Binder design review: the DUF2924 domain-containing protein from Hyphomicrobiales

The chemical problem at this site was to cover a mixture of charged, polar and hydrophobic groups, replacing the water they lost with suitable partners. The target was a DUF2924 domain-containing protein from Hyphomicrobiales, and the starting design was a 73-residue minibinder. All structures and binding outcomes described here were predicted, and none was measured.

Target sequence: MRQIEVSTDVFAAIWAARKDGENSEDDVLRRILGLQAKTPATPLPSTQEEAGFKDARFRVELPEGFEIFRVYKGQEIRARASKGKLELIGSGLLFPSFNQLSRAATGNIENAWKNWFFIGRDGKRHPIEGLRSDSKRSVRHLM

Starting binder: SIIEYGNVVVEIYPEGNEVEVGINDKMQIPFMPPNLDLILRQLRKYVKSDREARRLFELVKPYAEEEVRLLRQ

This is the structural model for those sequences.
């Protein structure tokens, strides 16, 4: 397997073009470039690896189907916790973090915790950063 | 890993299949070696000079690379 260096925007575009059953950059690029499809030796993906979504760093747990959203350039973008990841609704693409979801959905590098929202039990929108707990930090002072 | 440089706090941590470089909990940048210029440009927004940005980046880089190495184990 050979490696190539790509810019951040190219990397994000590759994953934004992902379809179900494609679990690596090579899989996505094969389809886009018109190359022969590989036949996986095992089924992809597992149907019961994990439910919902968890962020261990901030101790955030979202139940399966939990929806988050944002408005970007006048359009509402929705996602939901699904199968241990965050699904971008409409595309079926799965992301392992809020930041990766946000970069794929908007093309911007940003702090997703401050830019995505959920509807609370009070019927009001709340930023997802409000779900965070303080993380334990590794203390390292280098100056 | 956490690096403090004056008022700037850089957090370096694994997230999913990548390593994130976070700056003052305001910017979260995926660390992918070809994006070094992007990381440097973002750090520049938080310090007073290009020289300070380069110095901070040189402090960040080895820890980010180590996190990538650990992620790939």
């Amino acid at each position: 397997m050979r490696q190539i260096e790509v810019s951040t925007d190219v990397f994000a575009a590759i994953w934004a073009a992902r379809k179900d059953g494609e679990n690596s950059e090579d899989d996505v690029l094969r389809r886009i470039l018109g190359l022969q499809a590989k036949t996986p030796a095992t089924p992809l993906p597992s149907t019961q690896e994990e439910a919902g979504f968890k962020d261990a760093r901030f101790r955030v747990e979202l139940p399966e189907g939990f929806e988050i959203f944002r408005v970007y350039k006048g359009q509402e973008i929705r996602a939901r916790a699904s199968k241990g990841k965050l699904e971008l609704i409409g595309s079926g693409l799965l992301f392992p973090s809020f930041n990766q979801l946000s970069r794929a959905a908007t093309g911007n590098i940003e702090n997703a915790w401050k830019n995505w929202f959920f509807i609370g039990r009070d019927g009001k929108r709340h930023p997802i950063e409000g779900l965070r707990s303080d993380s334990k930090r590794s203390v390292r002072h280098l100056m | 890993s956490i690096i403090e440089y004056g008022n700037v706090v850089v957090e370096i941590y694994p997230e999913g299949n990548e390593v994130e470089v976070g700056i003052n909990d305001k910017m979260q940048i995926p660390f992918m070696p070809p994006n070094l210029d992007l990381i440097l440009r973002q750090l520049r927004k938080y310090v007073k000079s290009d020289r300070e940005a380069r110095r901070l980046f040189e402090l960040v880089k080895p820890y980010a690379e180590e996190e990538v190495r650990l992620l790939r184990q």

In each round, a script made substitutions in the parent sequence, meaning the best design up to that point. They were carried forward only when the variant became the new parent.

1. The binder received I3F in strand 1 and Q28E in strand 4. Neither old residue had assignable contacts, because the starting design could not be placed reliably on the target. The pair greatly strengthened predicted binding, and the variant became the parent sequence. Binder F3 rested against target R140 and L142, while E28 formed a salt bridge with target R57 and lay against target N99 and N111. A larger hydrophobic side chain and a new charge pair could each have helped anchor the complex.

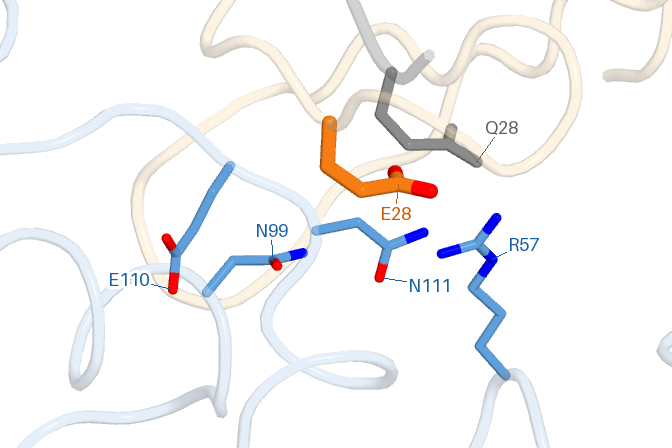
Binder Q28E is shown with target R57, N99, E110 and N111, with the old side chain gray, the new one orange and target residues blue. Here and below, any dashes link polar atoms that lie close in one sampled model; the text goes by what most predictions agree on, which may be fewer bonds.

2. D25G changed a binder loop and R55F changed helix 2. D25 had formed salt bridges with target K114 and R132 and hydrogen-bonded to target N111, whereas R55 only grazed target M143. Against the parent sequence, the pair was predicted to leave a far poorer binder. No reliable placement emerged, plausibly because glycine removed the carboxylate and loosened the loop.

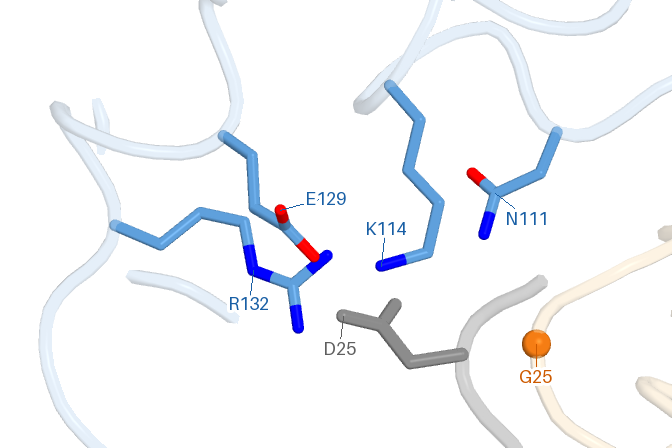
Binder D25G is shown with target N111, K114, E129 and R132.

3. This round combined E4P and Y5H in binder strand 1 with E11D in strand 2. The E4 backbone had paired with target R140 and L142, Y5 had lain against target M143, and E11 had formed salt bridges with target R57 and R137. Compared with the parent, the set produced much looser modelled binding, with no dependable pose. Proline lacks the amide hydrogen used in strand pairing, which made E4P the leading suspect.

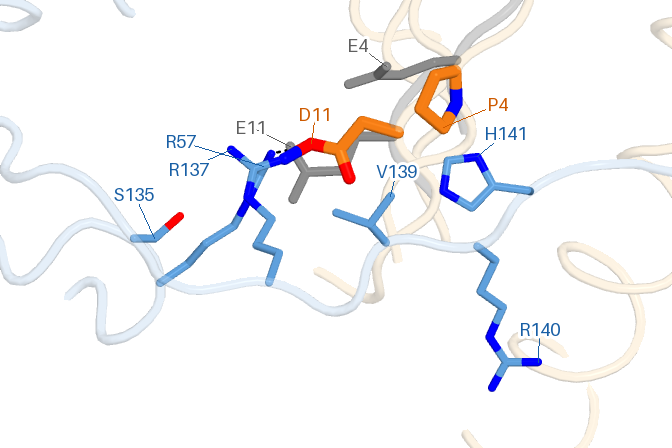
Binder E4P and E11D are shown with target R57, R137, V139 and R140.

4. The binder took I2M in strand 1, E11L in strand 2 and N17H in a loop. I2 had paired its backbone with target S138 and R140, E11 had bridged target R57 and R137, and N17 had hydrogen-bonded to target N23 and Q100. Introducing these substitutions sharply decreased predicted affinity and left the binding mode unresolved. Leucine's inability to pair with the arginines offered one explanation.

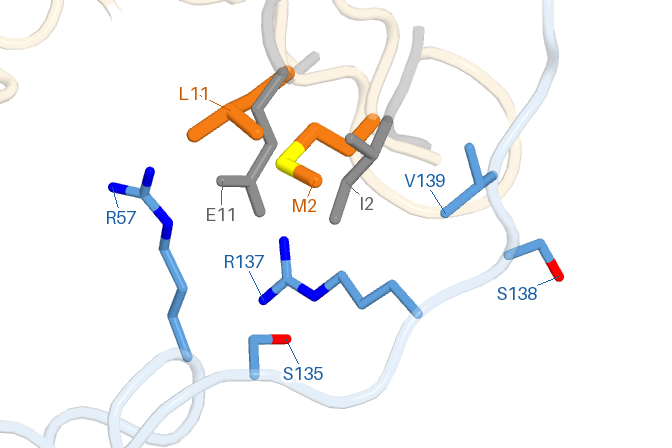
Binder I2M and E11L are shown with target R57, R137, S138 and V139.

5. N17D in a binder loop accompanied E20K in strand 3 and I29V in strand 4. N17 had hydrogen-bonded to target N23 and Q100, E20 had formed a salt bridge with target R103, and I29 had contacted target I109. Modelling suggested that the set severely hindered recognition, and it gave no trustworthy complex. Lysine may have turned attraction to the arginine into repulsion, while valine offered less hydrophobic surface.

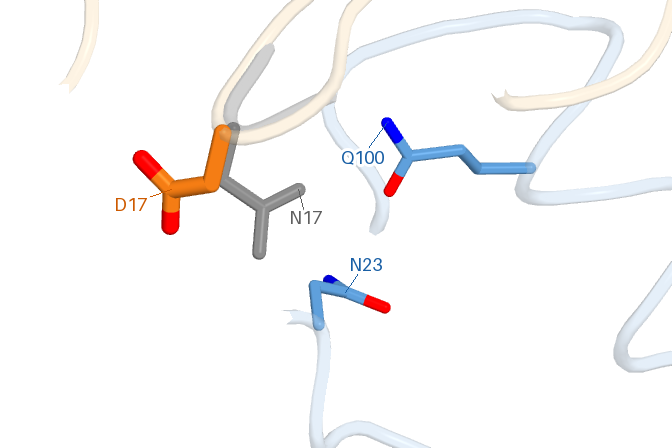
Binder N17D is shown with target N23 and Q100.

6. N35R altered binder helix 1, and L56M and Y63F altered helix 2. N35 and L56 had only brushed target I109 and L142, respectively, while Y63 had leaned on target R140. The resulting complex was predicted to be far looser than the parent's, and its geometry was uncertain. A charge beside hydrophobic target I109 may have been costly, but these modest contacts did not readily explain so large a loss.

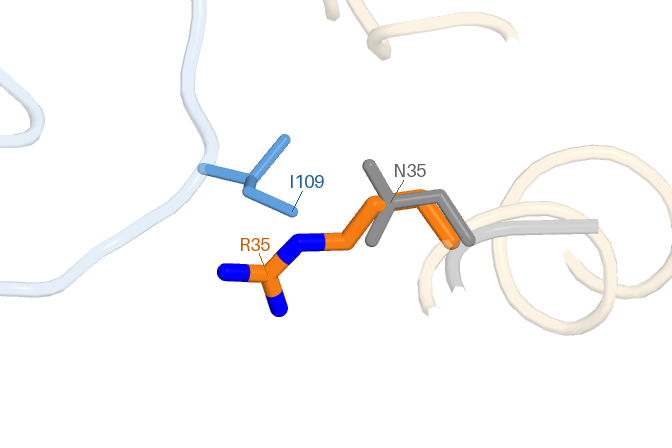
Binder N35R is shown with target I109.

7. The binder received E4R and Y5M in strand 1 and E18N in strand 3. E4 had paired with the backbone of target R140 and L142, Y5 had contacted target M143, and E18 had formed a salt bridge with target R103. Together the substitutions greatly weakened computed binding. R4 kept the backbone pairing and M5 met target L142 and M143, but N18 merely grazed target Q100. Losing the bridge to target R103 probably contributed, as did losses elsewhere, including binder D25's bridge to target K114.

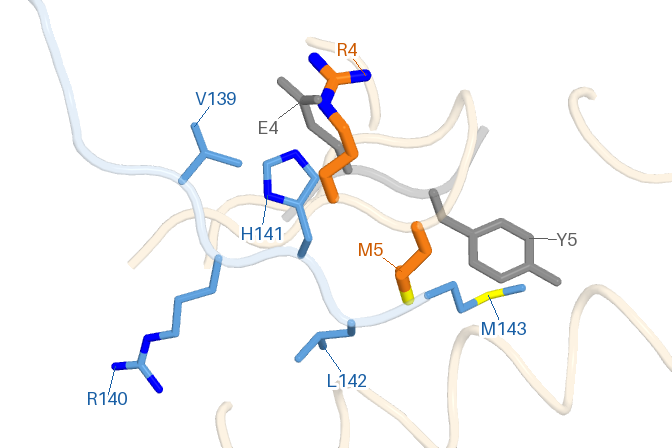
Binder E4R and Y5M are shown with target V139 through M143.

8. F3I restored the original residue in binder strand 1, alongside K26E in strand 4 and P34K in helix 1. F3 had rested on target R140 and L142, K26 had brushed target N111 and K114, and P34 had contacted target W15. The set was predicted to make a better binder, which became the parent sequence. I3 lightly touched target H141 and M143, E26 remained peripheral, and K34 had no stable partner. Contacts with target F11 and W15 disappeared, while binder E28 gained a backbone hydrogen bond to target R103. Strand 1 also shifted its pairing by one residue, so that binder E4 faced target H141 and M143. This new register, or relief of repulsion near target K114, could have explained the gain.

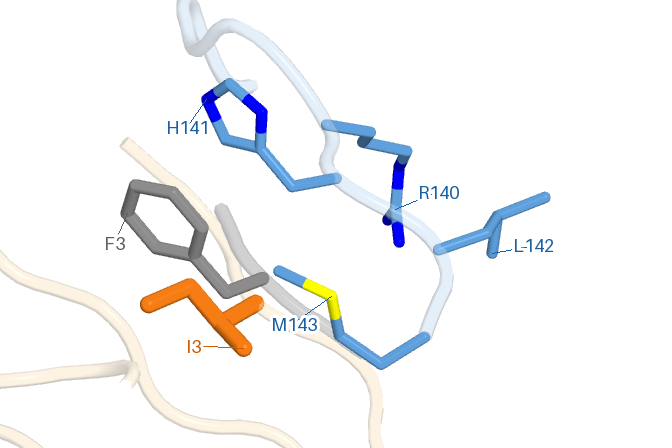
Binder F3I is shown with target R140 through M143.

9. This round brought E4M in binder strand 1, E28S in strand 4 and N35I in helix 1. Besides its backbone pairing, E4 had formed a salt bridge with target R140. E28 had contacted target N99, R103 and N111, and N35 had skimmed target I109. Relative to the parent, the set produced far looser predicted binding and no credible placement. Removing two acids from a binder facing a basic surface was a plausible cause.

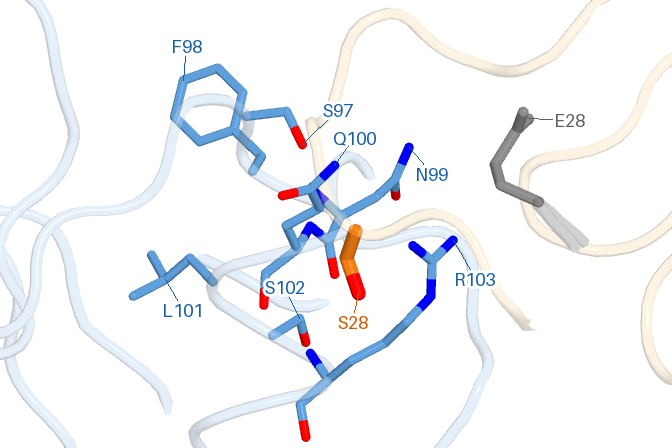
Binder E28S is shown with target S97 through R103.

10. I2Y, Y13F and E18L changed binder strands 1, 2 and 3. I2 had paired with the backbone of target V139 and H141, Y13 had hydrogen-bonded to target R57, and E18 had formed a salt bridge with target R103. Introducing them greatly decreased modelled affinity. Y2 had no lasting contact, and binder E4 lost its strand pairing. F13 still touched target R57 and L18 met target Q100, but neither kept its polar bond. Disrupted pairing and those missing bonds probably shared the blame.

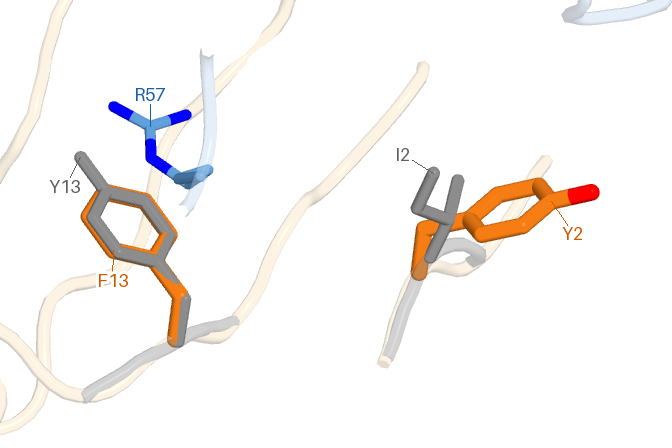
Binder I2Y and Y13F are shown with target R57.

11. The binder took G16A in a loop, E20M in strand 3 and L38A in helix 1. G16 had grazed target P96 and Q100, E20 had paired with the charge of target R103, and L38 had rested on target I109. The model suggested much poorer recognition, with no well-defined pose. Giving up both a salt bridge and hydrophobic bulk was a likely reason, although the loop may also have needed glycine's flexibility.

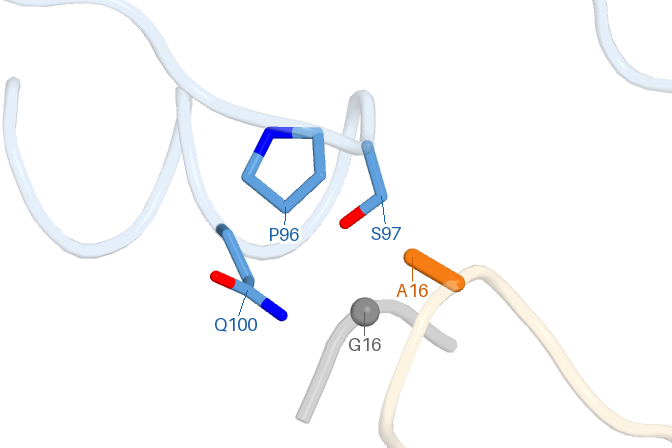
Binder G16A is shown with target P96, S97 and Q100.

12. E11D in binder strand 2 came with L59V and K61L in helix 2. E11 had formed salt bridges with target R57 and K136, L59 had contacted target M143, and K61 had no consistent partner. The complex was predicted to be tighter, and the variant became the parent sequence. D11 bridged target R57 and R137, V59 reached target H141 as well as M143, and L61 stayed off the interface. Binder L56 also settled against target M143. A closer fit around the target's terminal strand may have helped, though no substitution was isolated. Aspartate was evidently acceptable here, which pointed further toward its companions as the trouble in round 3.

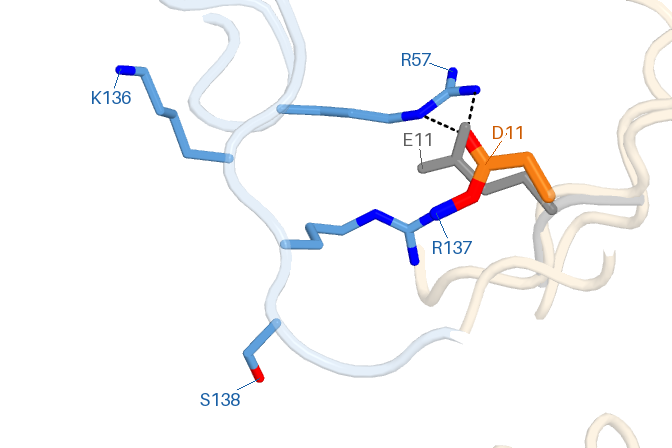
Binder E11D is shown with target R57, K136, R137 and S138.

13. D25V in a binder loop was joined by M27K and P30G in strand 4. D25 had engaged target N111, K114 and R132, while M27 and P30 had both covered target I109. Against the parent, the set was predicted to leave a much poorer binder, which could not be docked with confidence. As in round 2, the loop lost its acid, and lysine and glycine probably made poor hydrophobic partners as well.

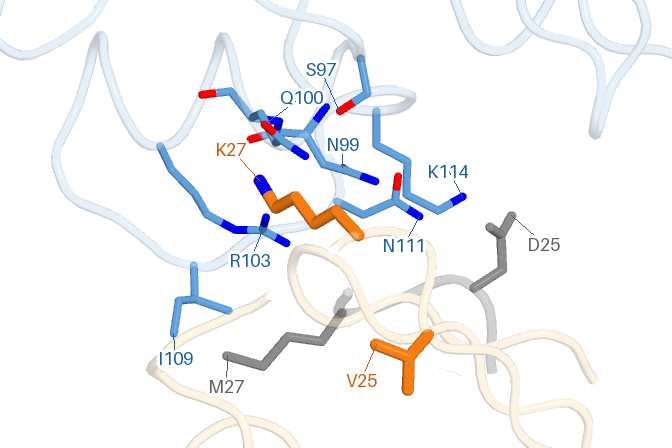
Binder D25V and M27K are shown with target R103, I109, N111 and K114.

14. The binder received Y5F in strand 1, E28I in strand 4 and the reversion V59L in helix 2. Y5 had touched target M143, E28 target N99, R103 and N111, and V59 target H141 and M143. These substitutions produced far looser computed binding than the parent. I28 still lay against target N99 and N111 but lacked the hydrogen bond to target R103. F5 and L59 made no persistent contact, and binder I2 lost its backbone bond to target H141, suggesting that the grip on the terminal strand had slipped.

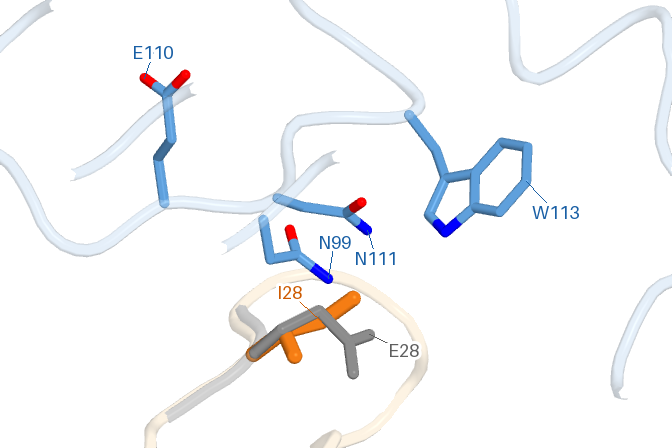
Binder E28I is shown with target N99, E110, N111 and W113.

15. V47T changed a binder loop and R55E changed helix 2, at positions with no regular target contact. Introducing them left predicted affinity about the same, and the parent was retained. T47 stayed clear of the target and E55 just reached target M143, while binder L56 lost its contact there. Both substituted positions were probably too peripheral to matter much, consistent with D25G having driven the loss in round 2.

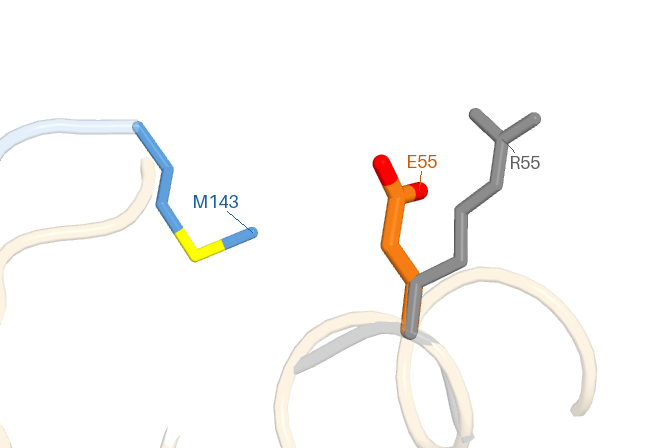
Binder R55E is shown with target M143.

16. M32Q in a binder loop was paired with N35Y in helix 1. M32 had no stable target contact, and N35 had lightly touched target I109. Modelling suggested that the pair hindered recognition, though less severely than the earlier setbacks. Q32 remained unengaged, Y35 packed against target I109, and binder E18 gained a hydrogen bond to target Q100. These added contacts did not explain the decline.

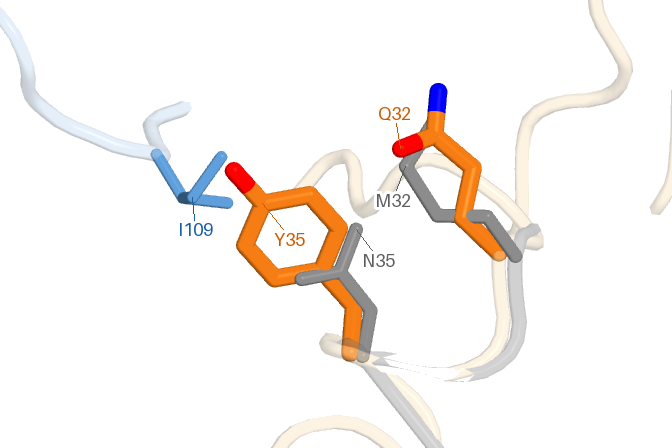
Binder N35Y and M32Q are shown with target I109.

17. I3E, E20D and M27Y changed binder strands 1, 3 and 4. I3 had nestled against target H141 and M143, E20 had formed a salt bridge with target R103, and M27 had covered target I109. The complex was expected to be far looser than the parent's, and no reliable structure emerged. Placing a charge against target M143 may have been costly, as may the shorter acid or the bulkier ring.

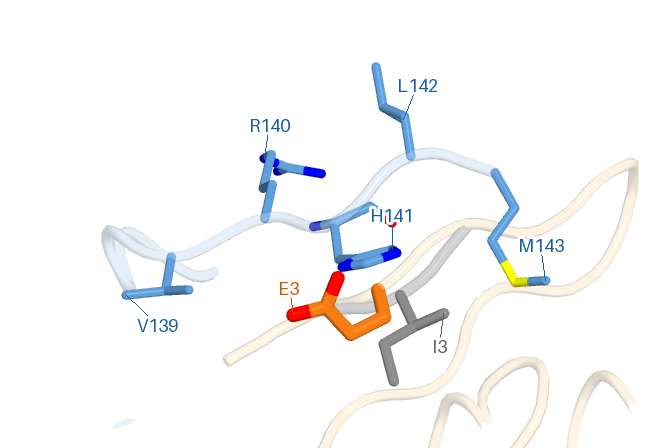
Binder I3E is shown with target V139 through M143.

The best design overall came from round 12 and was predicted to bind far better than the start. It carried E11D, K26E, Q28E, P34K, L59V and K61L, with position 3 returned to isoleucine.

Final binder: SIIEYGNVVVDIYPEGNEVEVGINDEMEIPFMPKNLDLILRQLRKYVKSDREARRLFEVVLPYAEEEVRLLRQ

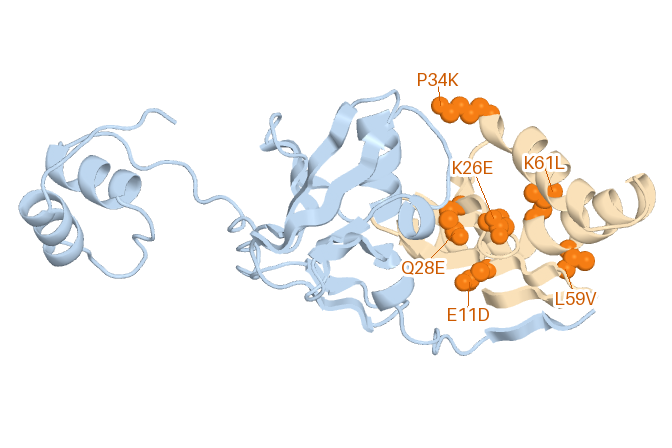
The final complex is shown with the target pale blue, the binder pale orange and side chains that differ from the start as orange spheres.

The predictions favored a binder that paired with the target's terminal strand. The backbone of binder I2 bonded to target H141, and that of E4 to target H141 and M143. Aliphatic and aromatic side chains at binder I3, Y5, L56, V59 and Y63 surrounded those target residues. A second hydrophobic group, binder M27, I29, P30 and L38, covered target I109.

They also favored acids opposite the target's basic residues: binder D11 for target R57 and R137, binder E18 and E20 for target R103, and binder D25 for target K114 and R132. Binder Y13 added hydrogen bonds to target R57 and N99, and binder E15 to target S97 and N99. Every improved design had E28, although its initial salt bridge did not persist.

The predictions disfavored variants that neutralized or reversed the bridging acids, replaced E28, put proline in the pairing strand, or brought charge or smaller side chains into the group around target I109. Binder positions 47 and 55 tolerated polar replacements, whereas every set that replaced binder N35 fared worse. Because substitutions always came in groups, these preferences for single positions remained inferences.